The target is ribonuclease VapC from Actinomycetes.

Target sequence: MTLIVDANVLVAVMNRKDKRHSEMQALLSARTDDFVVTPYVVAEVTYLLQKYAGAQAEIQFMEAVRDGVFREEFHPDDATRIIELMKQFASFPLGAADASVIAVAERLHVSDIATADQHFRAVRTAGLDYINVIP

Starting minibinder sequence: ARRFTSAPLSALLRTGLSPQERILLWLAFVDYVNFDFDGDDDDDDDDDDDDRDFDDFMRIFFRLRSFR

Co-folded model of the target and the binder:
């Protein structure tokens, strides 16, 4: 099974003071999936970690990605699909990192997305039958 | 007591763990390190909670080993 993980879940898991920390930690602890992130999500997580937690946290996250805790999924063609999705959902707006999660979900045929962002519940796309927003 | 650095974590992650074992080990490690968000300074906590942090990490690590 594959679970695509959004940045807000990862930041919440790494921050014991986040009000969603326990929920998001329980979410990841209960799954037996291959956990997938996009380069855009990685960039967002590392930005937030450097800004709010410091370089040690940022480095530790990148080491986890290197060591296979999270699989970074990228294809050069994703940018085309990301742009299409951003244009389609411009009224939200759908940001590039969020669009990358959907684009990769479409390409891998994965319906399960872990995110705290409610905008994902409103996304309908021809590339997926449905999006299962987790939690 | 000395914080657990990421180098020993990386070595454990390369021992052929399942995806669930990897995420659980990583979750235990980040909880043990207890990264300080928002820059409000509780630096006095560094060494004062070493036994609790170490206990927490070992409990989760022990559960991983009992998965077999």
């Amino acid at each position: 099974m594959t679970l695509i993980v959004d940045a807000n879940v990862l930041v919440a898991v790494m921050n014991r003071k986040d009000k969603r920390h326990s929920e998001m930690q329980a979410l990841l602890s209960a799954r037996t999936d291959d956990f997938v992130v996009t380069p855009y999500v990685v960039a967002e997580v590392t930005y937030l970690l450097q800004k709010y937690a410091g370089a040690q946290a940022e480095i530790q996250f990148m080491e986890a990605v290197r060591d296979g805790v999270f699989r970074e999924e990228f294809h050069p063609d994703d940018a085309t699909r990301i742009i299409e999705l951003m244009k389609q959902f411009a009224s939200f707006p759908l940001g590039a990192a969020d669009a990358s999660v959907i684009a990769v979900a479409e390409r891998l045929h994965v319906s399960d997305i872990a995110t705290a962002d409610q905008h994902f519940r409103a996304v309908r796309t021809a590339g997926l039958d449905y999006i299962n927003v987790i939690p | 007591a000395r914080r657990f650095t990421s180098a020993p974590l990386s070595a454990l992650l390369r021992t052929g763990l399942s995806p669930q074992e990897r995420i659980l080990l990583w979750l235990a490690f980040v909880d043990y390190v207890n990264f300080d968000f928002d820059g409000d300074d509780d630096d006095d906590d560094d060494d004062d909670d070493d036994d609790r942090d170490f206990d927490d990490f070992m409990r989760i690590f022990f559960r991983l080993r009992s998965f077999r």

All structures and binding effects here are computed rather than measured, and only experiments could confirm them.

## Mutant 1

The binder edits are I to M at position 23 and N to D at position 34. The starting design has no reliable placement, so the old contacts are unknown.

Predicted affinity rises, and this becomes the current lead. M23 nestles against target L28, F35, V69 and F70, while binder D34 forms a salt bridge with target R16. Hydrophobic fit and charge pairing may both contribute.

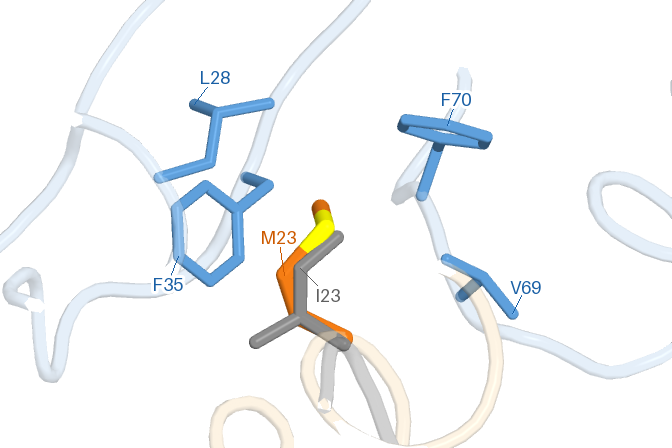
I to M at position 23, with the old side chain gray, the new one orange, and target L28, F35, V69 and F70 blue. Each close-up shows one of several predicted models, with close polar atoms joined by dashes; some don't hold up in repeat predictions, and the text doesn't count them.

## Mutant 2

This mutant combines S to R at position 6, L to T at 27, F to L at 35 and R to L at 63. Binder L27 rests on target V13, L28 and S29, and binder F35 on target M14, A57 and Q60; the others make only glancing contact.

Predicted affinity falls sharply, and no reliable complex emerges. Shrinking two hydrophobic contact residues is the likeliest cause.

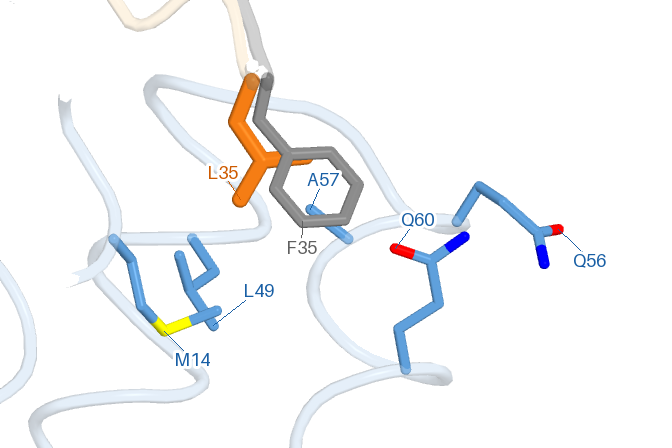
F to L at position 35, near target M14, A57 and Q60.

## Mutant 3

Next come F to Y at position 29, which lies against target Q60, and D to A at 53, which lacks a consistent partner.

The pair is predicted to be helpful and is kept. Y29 still meets Q60, and A53 grazes target R16. Some peripheral contacts disappear, but binder R14 reaches target D67 and binder D50 forms a salt bridge with R16, so the benefit may be indirect.

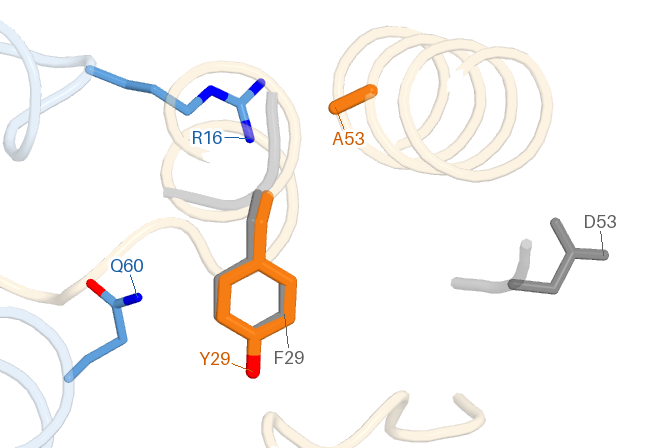
F to Y at position 29 and D to A at 53, with target R16 and Q60.

## Mutant 4

The edits are M to A at position 23, in the target's hydrophobic patch, and D to V at 40, which brushes target K17.

Predicted affinity falls. V40 still brushes K17, but A23 retains only target F35, losing L28, V69 and F70. Alanine is probably too short to span the patch.

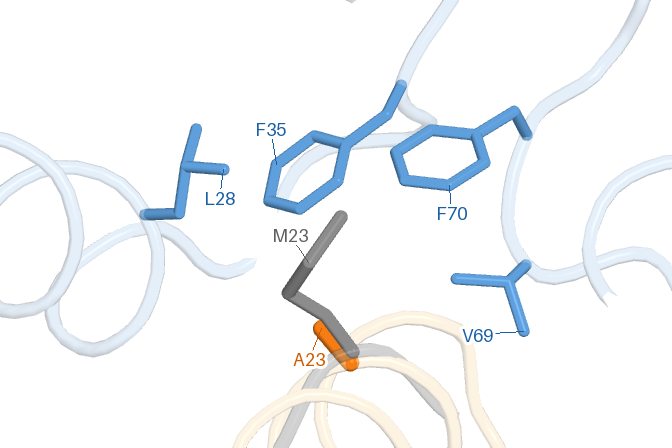
M to A at position 23, among target L28, F35, V69 and F70.

## Mutant 5

Here L to M at position 27 accompanies D to P at 34. L27 contacts target V13, Q25, L28 and S29, and binder D34 pairs with target R16.

The combination is predicted to be very harmful. M27 keeps the same neighbours, whereas P34 touches R16 without a salt bridge. The missing charge, or proline's backbone constraint, may be responsible.

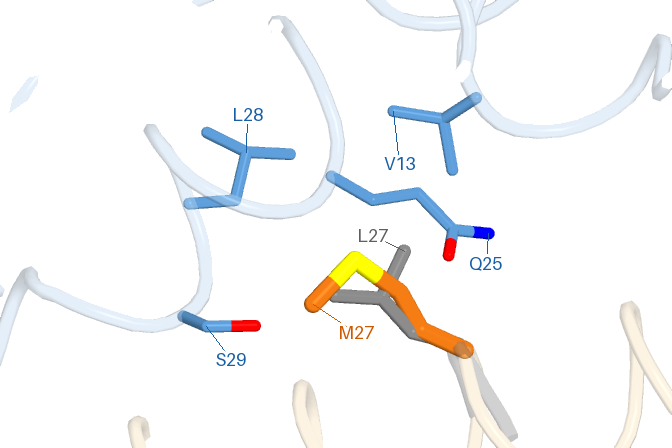
L to M at position 27, beside target V13, Q25, L28 and S29.

## Mutant 6

The binder's loop receives D to L at position 36 and D to N at 38. D36 skims target K17, Y52 and A53, while D38 rests on Y52 and shares a backbone hydrogen bond with it.

Predicted affinity falls steeply. Neither replacement holds a target contact, and binder W26 loses its hydrogen bond to target Q60. Side chains do not form backbone bonds directly, so the loop has probably changed shape.

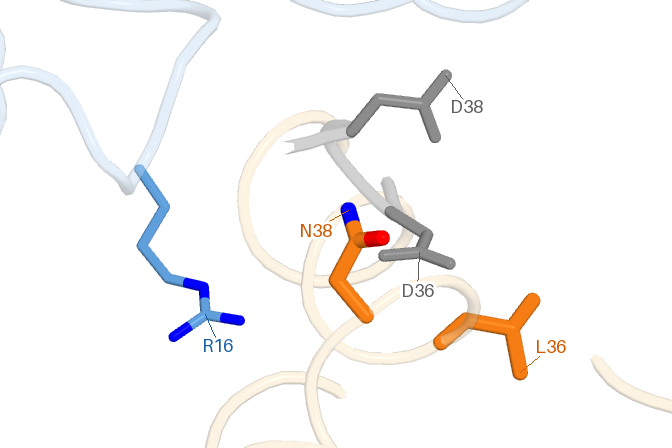
D to L at position 36 and D to N at 38 near target R16, with the old binder overlaid on the new pose.

## Mutant 7

The edits are R to S at position 3, D to N at 31 and 36, and D to P at 42. Only binder D31 is closely engaged, with a salt bridge to target R16 and hydrogen bonds to R16 and target H21.

The set is predicted to be harmless but brings no gain, so it is not kept. N31 preserves the hydrogen bonds without the salt bridge, suggesting that charge is dispensable here.

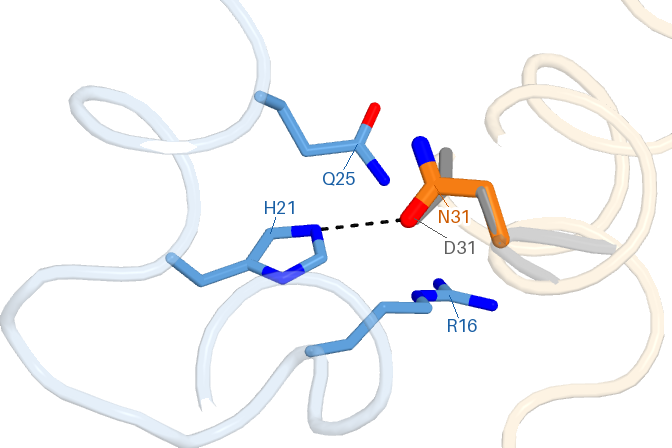
D to N at position 31, with target R16, H21 and Q25.

## Mutant 8

D to N at position 36 returns, with D to A at 49, F to H at 54 and F to A at 67. D36 skims target K17, Y52 and A53, D49 grazes target R16, and neither phenylalanine has a lasting contact.

Predicted affinity rises, and all four edits enter the current lead. N36 no longer reaches K17, and no new contact explains the gain.

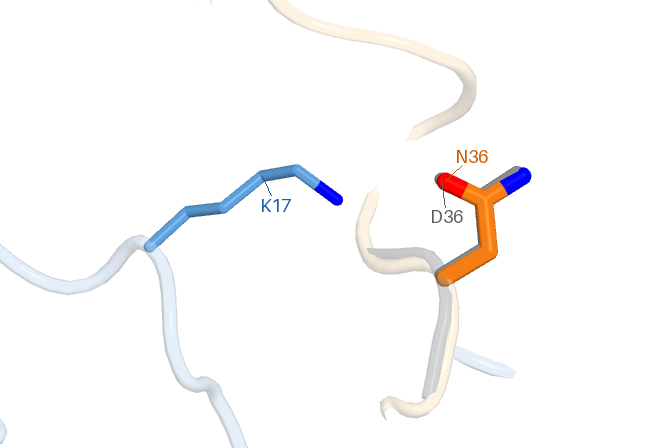
D to N at position 36, near target K17.

## Mutant 9

L to M at position 27 and D to P at 34 are now applied to the current lead. As before, L27 sits against target V13, Q25, L28 and S29, and binder D34 pairs with target R16.

Again predicted affinity falls sharply. M27 holds its contacts, but the salt bridge vanishes, binder V30 leaves target M14 and binder F35 leaves target Q56. Proline may be disturbing its neighbours too.

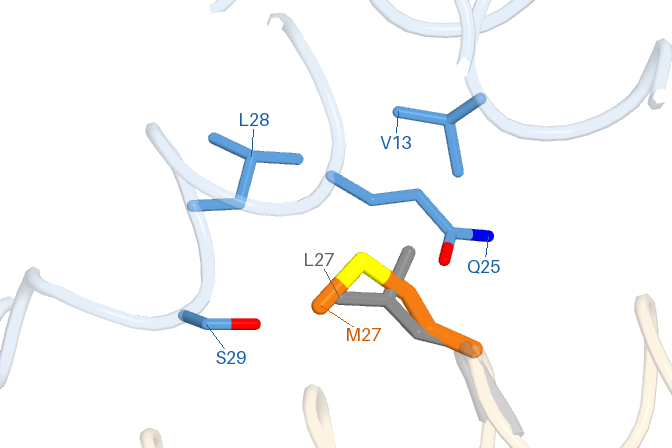
L to M at position 27, against target V13, Q25, L28 and S29.

## Mutant 10

This mutant carries Q to T at position 20, F to L at 35, F to S at 37 and D to S at 38. Q20 hydrogen-bonds to the backbone of target S29, and D38 to that of target Y52. The phenylalanines cover a target surface including M14, L49, Y52 and A57.

The edits are predicted to be severely harmful, leaving the binder's placement uncertain. Removing both rings plausibly sacrifices much hydrophobic burial.

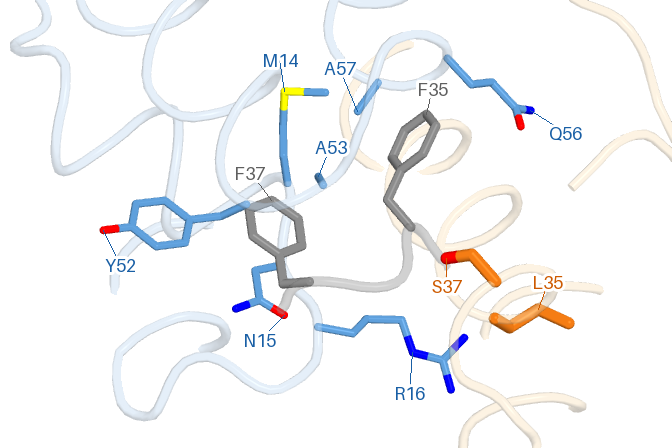
F to L at position 35 and F to S at 37, overlaid on the earlier pose near target M14, Y52, A53 and A57.

## Mutant 11

Y to S at position 29 is paired with F to N at 37. Y29 leans on target Q60, and F37 on target M14, N15, L49, Y52 and A53.

Predicted affinity falls heavily, with no dependable binding mode. Small polar residues probably cannot replace these rings; F37's broader footprint makes it the stronger suspect.

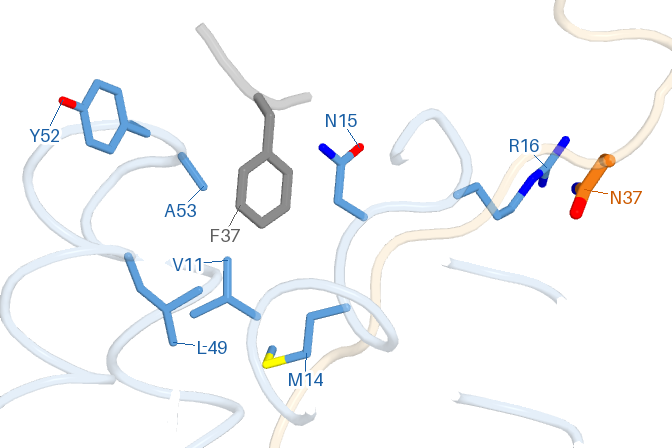
F to N at position 37, overlaid on the earlier pose among target M14, N15, L49, Y52 and A53.

## Mutant 12

The edits are Q to R at position 20, which contacts target S29 and T32, and L to H at 27, which contacts target V13, Q25, L28 and S29.

They are predicted to be very harmful, and the binder cannot be placed reliably. Polar histidine likely suits V13 and L28 poorly, though the longer arginine could also interfere.

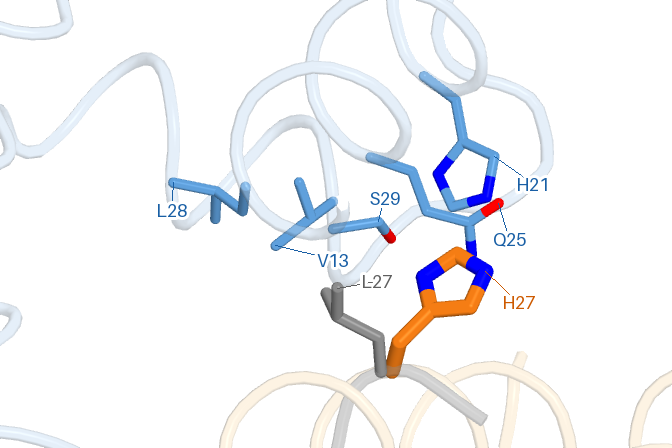
L to H at position 27, overlaid on the earlier pose beside target V13, Q25, L28 and S29.

## Mutant 13

Here R to E at position 2 joins D to P at 34, N to D at 36 and S to A at 66. Binder D34 pairs with target R16; the others touch the target lightly at most.

Predicted affinity falls steeply. P34 lacks the salt bridge, and binder Q20 loses its hydrogen bond to target S29. Proline now accompanies a large loss without any edit at 27, strengthening the case against it without isolating it.

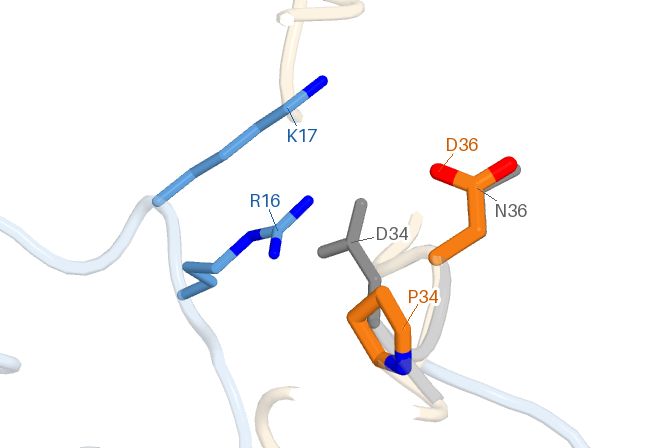
D to P at position 34 and N to D at 36, with target R16 and K17.

## Mutant 14

P to T at position 19 comes with D to L at 38. P19 brushes target D33, D34 and F35, and D38 bonds to the backbone of target Y52.

Predicted affinity is essentially unchanged, and the current lead stays. T19 gains a hydrogen bond to target D33's backbone, perhaps offset by binder Q20 losing its bond to target S29. L38 keeps the Y52 contacts, which evidently do not require aspartate.

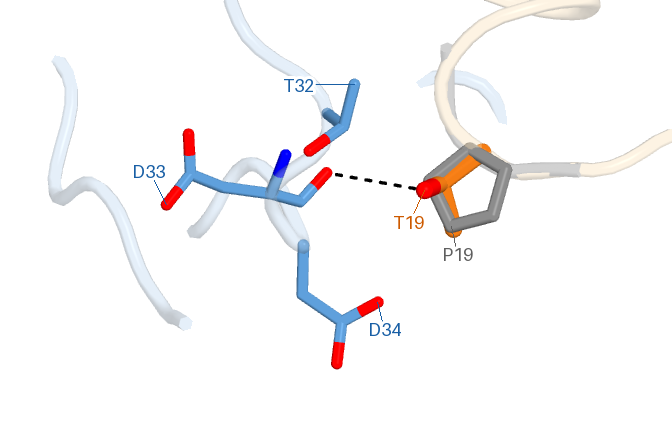
P to T at position 19, near target T32, D33 and D34.

## Mutant 15

The edits are W to V at position 26 and D to W at 31. W26 spans target V13, M14, A64, V69 and F70 and hydrogen-bonds to target Q60. Binder D31 bonds with target R16, H21 and Q25.

Predicted affinity falls sharply, and no trustworthy complex remains. Valine probably leaves a cavity, while tryptophan may crowd a polar site.

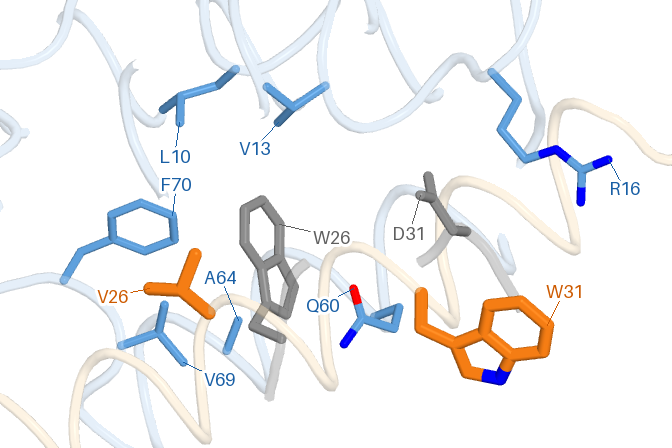
W to V at position 26 and D to W at 31, overlaid on the earlier pose with target V13, R16, Q60, V69 and F70.

## Mutant 16

This mutant has L to F at position 9, Q to N at 20, M to I at 23 and F to Y at 61. Q20 meets target S29 and T32, M23 fills the hydrophobic patch, and the others have little or no contact.

The set is predicted to be harmful. N20 adds a hydrogen bond to target R31's backbone, but I23 misses target V69, and binder S10 loses its bond to target R66. Branched isoleucine may fit less well than flexible methionine.

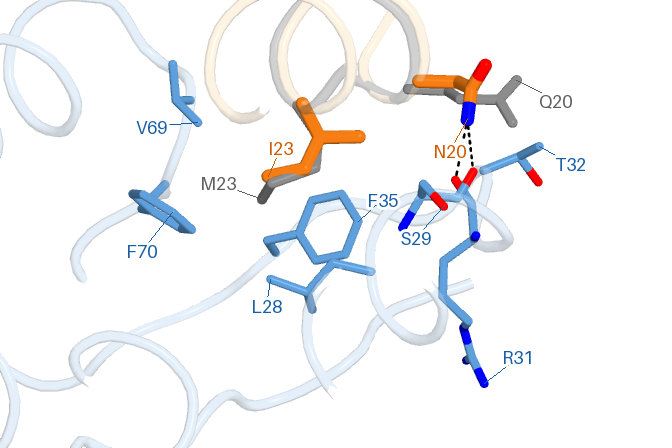
M to I at position 23 and Q to N at 20, with target L28, S29, R31, F35 and V69.

## Mutant 17

The edits are R to T at position 3, L to K at 24, V to L at 33 and D to E at 48. Only L24 has a consistent partner, target S29.

Predicted affinity rises, and all four are kept. K24 still meets S29, L33 grazes target Q60, and binder P19 and Q20 settle against target D33 and R31, respectively. Closer seating of this helix may help, though no single edit can be credited.

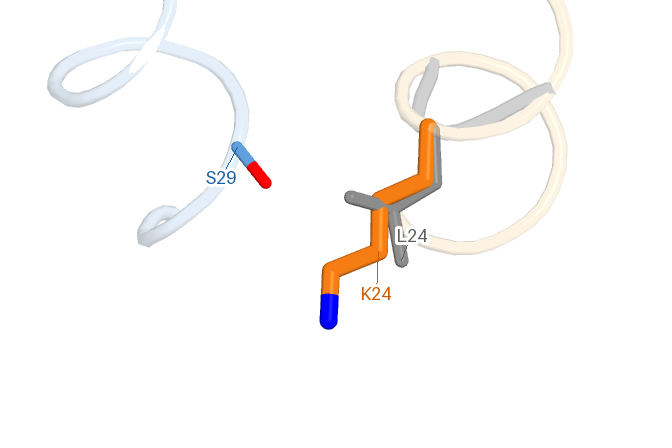
L to K at position 24, beside target S29.

## Mutant 18

This mutant combines M to S at position 23, L to N at 27, Y to N at 29 and F to I at 35. M23 and L27 both contact target L28, while binder Y29 and F35 both contact target Q60.

The result is predicted to be severely harmful, with no credible placement. Too much nonpolar contact is probably removed at once.

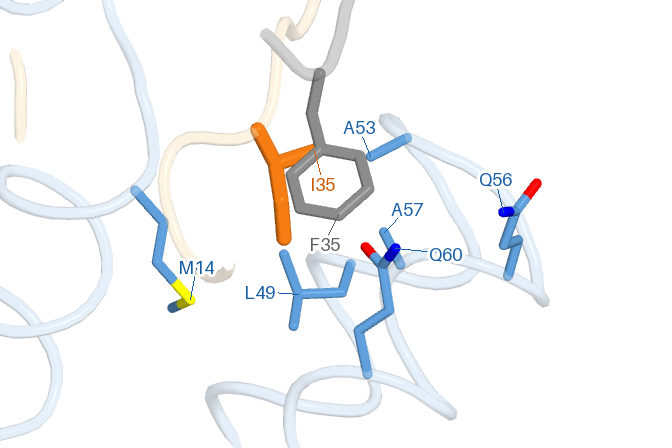
F to I at position 35, near target M14, Q56, A57 and Q60.

## Mutant 19

L to R at position 13 accompanies D to E at 40. L13 lies on target D67 and V69, and D40 on target K17.

Predicted affinity falls. E40 keeps K17 and adds a hydrogen bond to target N15, but R13 disengages, and binder S6 and R14 lose their bonds to target E63 and D67, respectively. Leucine probably helps seat the binder's first helix.

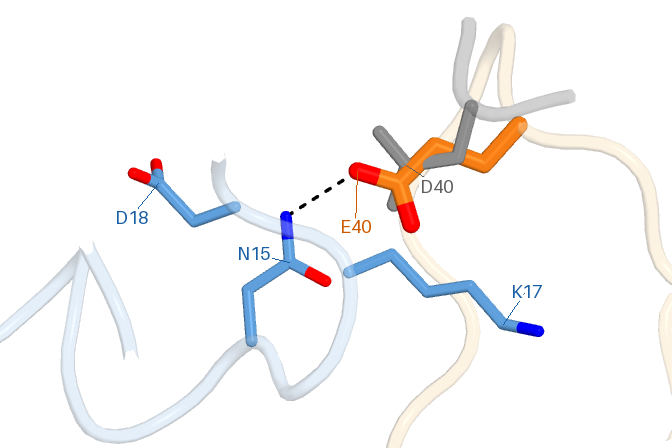
D to E at position 40, with target N15, K17 and D18.

## What the predictions favor

Mutant 17 is the best design overall, with predicted affinity far above the start. It also carries the edits of mutants 1, 3 and 8.

Final sequence: ARTFTSAPLSALLRTGLSPQERMKLWLAYVDYLDFNFDGDDDDDDDDEADDRAHDDFMRIFFRLRSAR

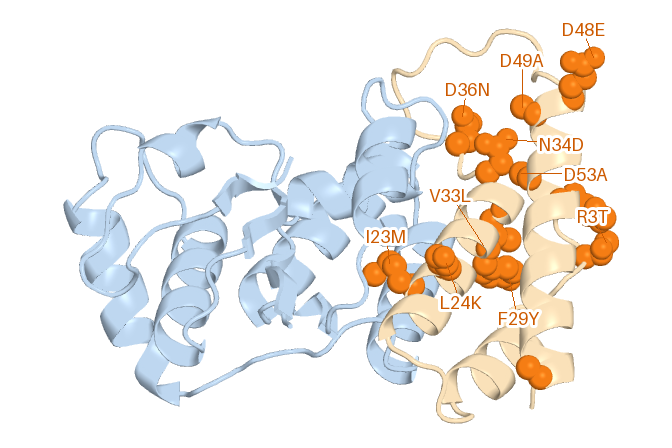
The final complex, with the target pale blue, the binder pale orange and side chains that differ from the start as orange spheres.

The predictions favor a substantial hydrophobic core. On the binder's second helix, flexible M23, aromatic W26 and aliphatic L27 cover the target around V13, L28, V69 and F70, with binder L13 alongside. In the loop, binder F35 and F37 lay their rings around target M14.

Polar contacts frame this core. Acidic binder residues D34 and D50 pair with target R16, and binder D45 with target K17, while binder R14 pairs with target D67. Binder positions 20 and 31 suit hydrogen-bonding side chains, and position 38 holds target Y52 through its backbone with either aspartate or leucine.

Although the edits come in groups, the predictions consistently argue against shrinking the core residues or making them polar. They also suggest avoiding proline at 34, a bulky ring at 31 and loop changes that pull the binder's backbone away from target Y52.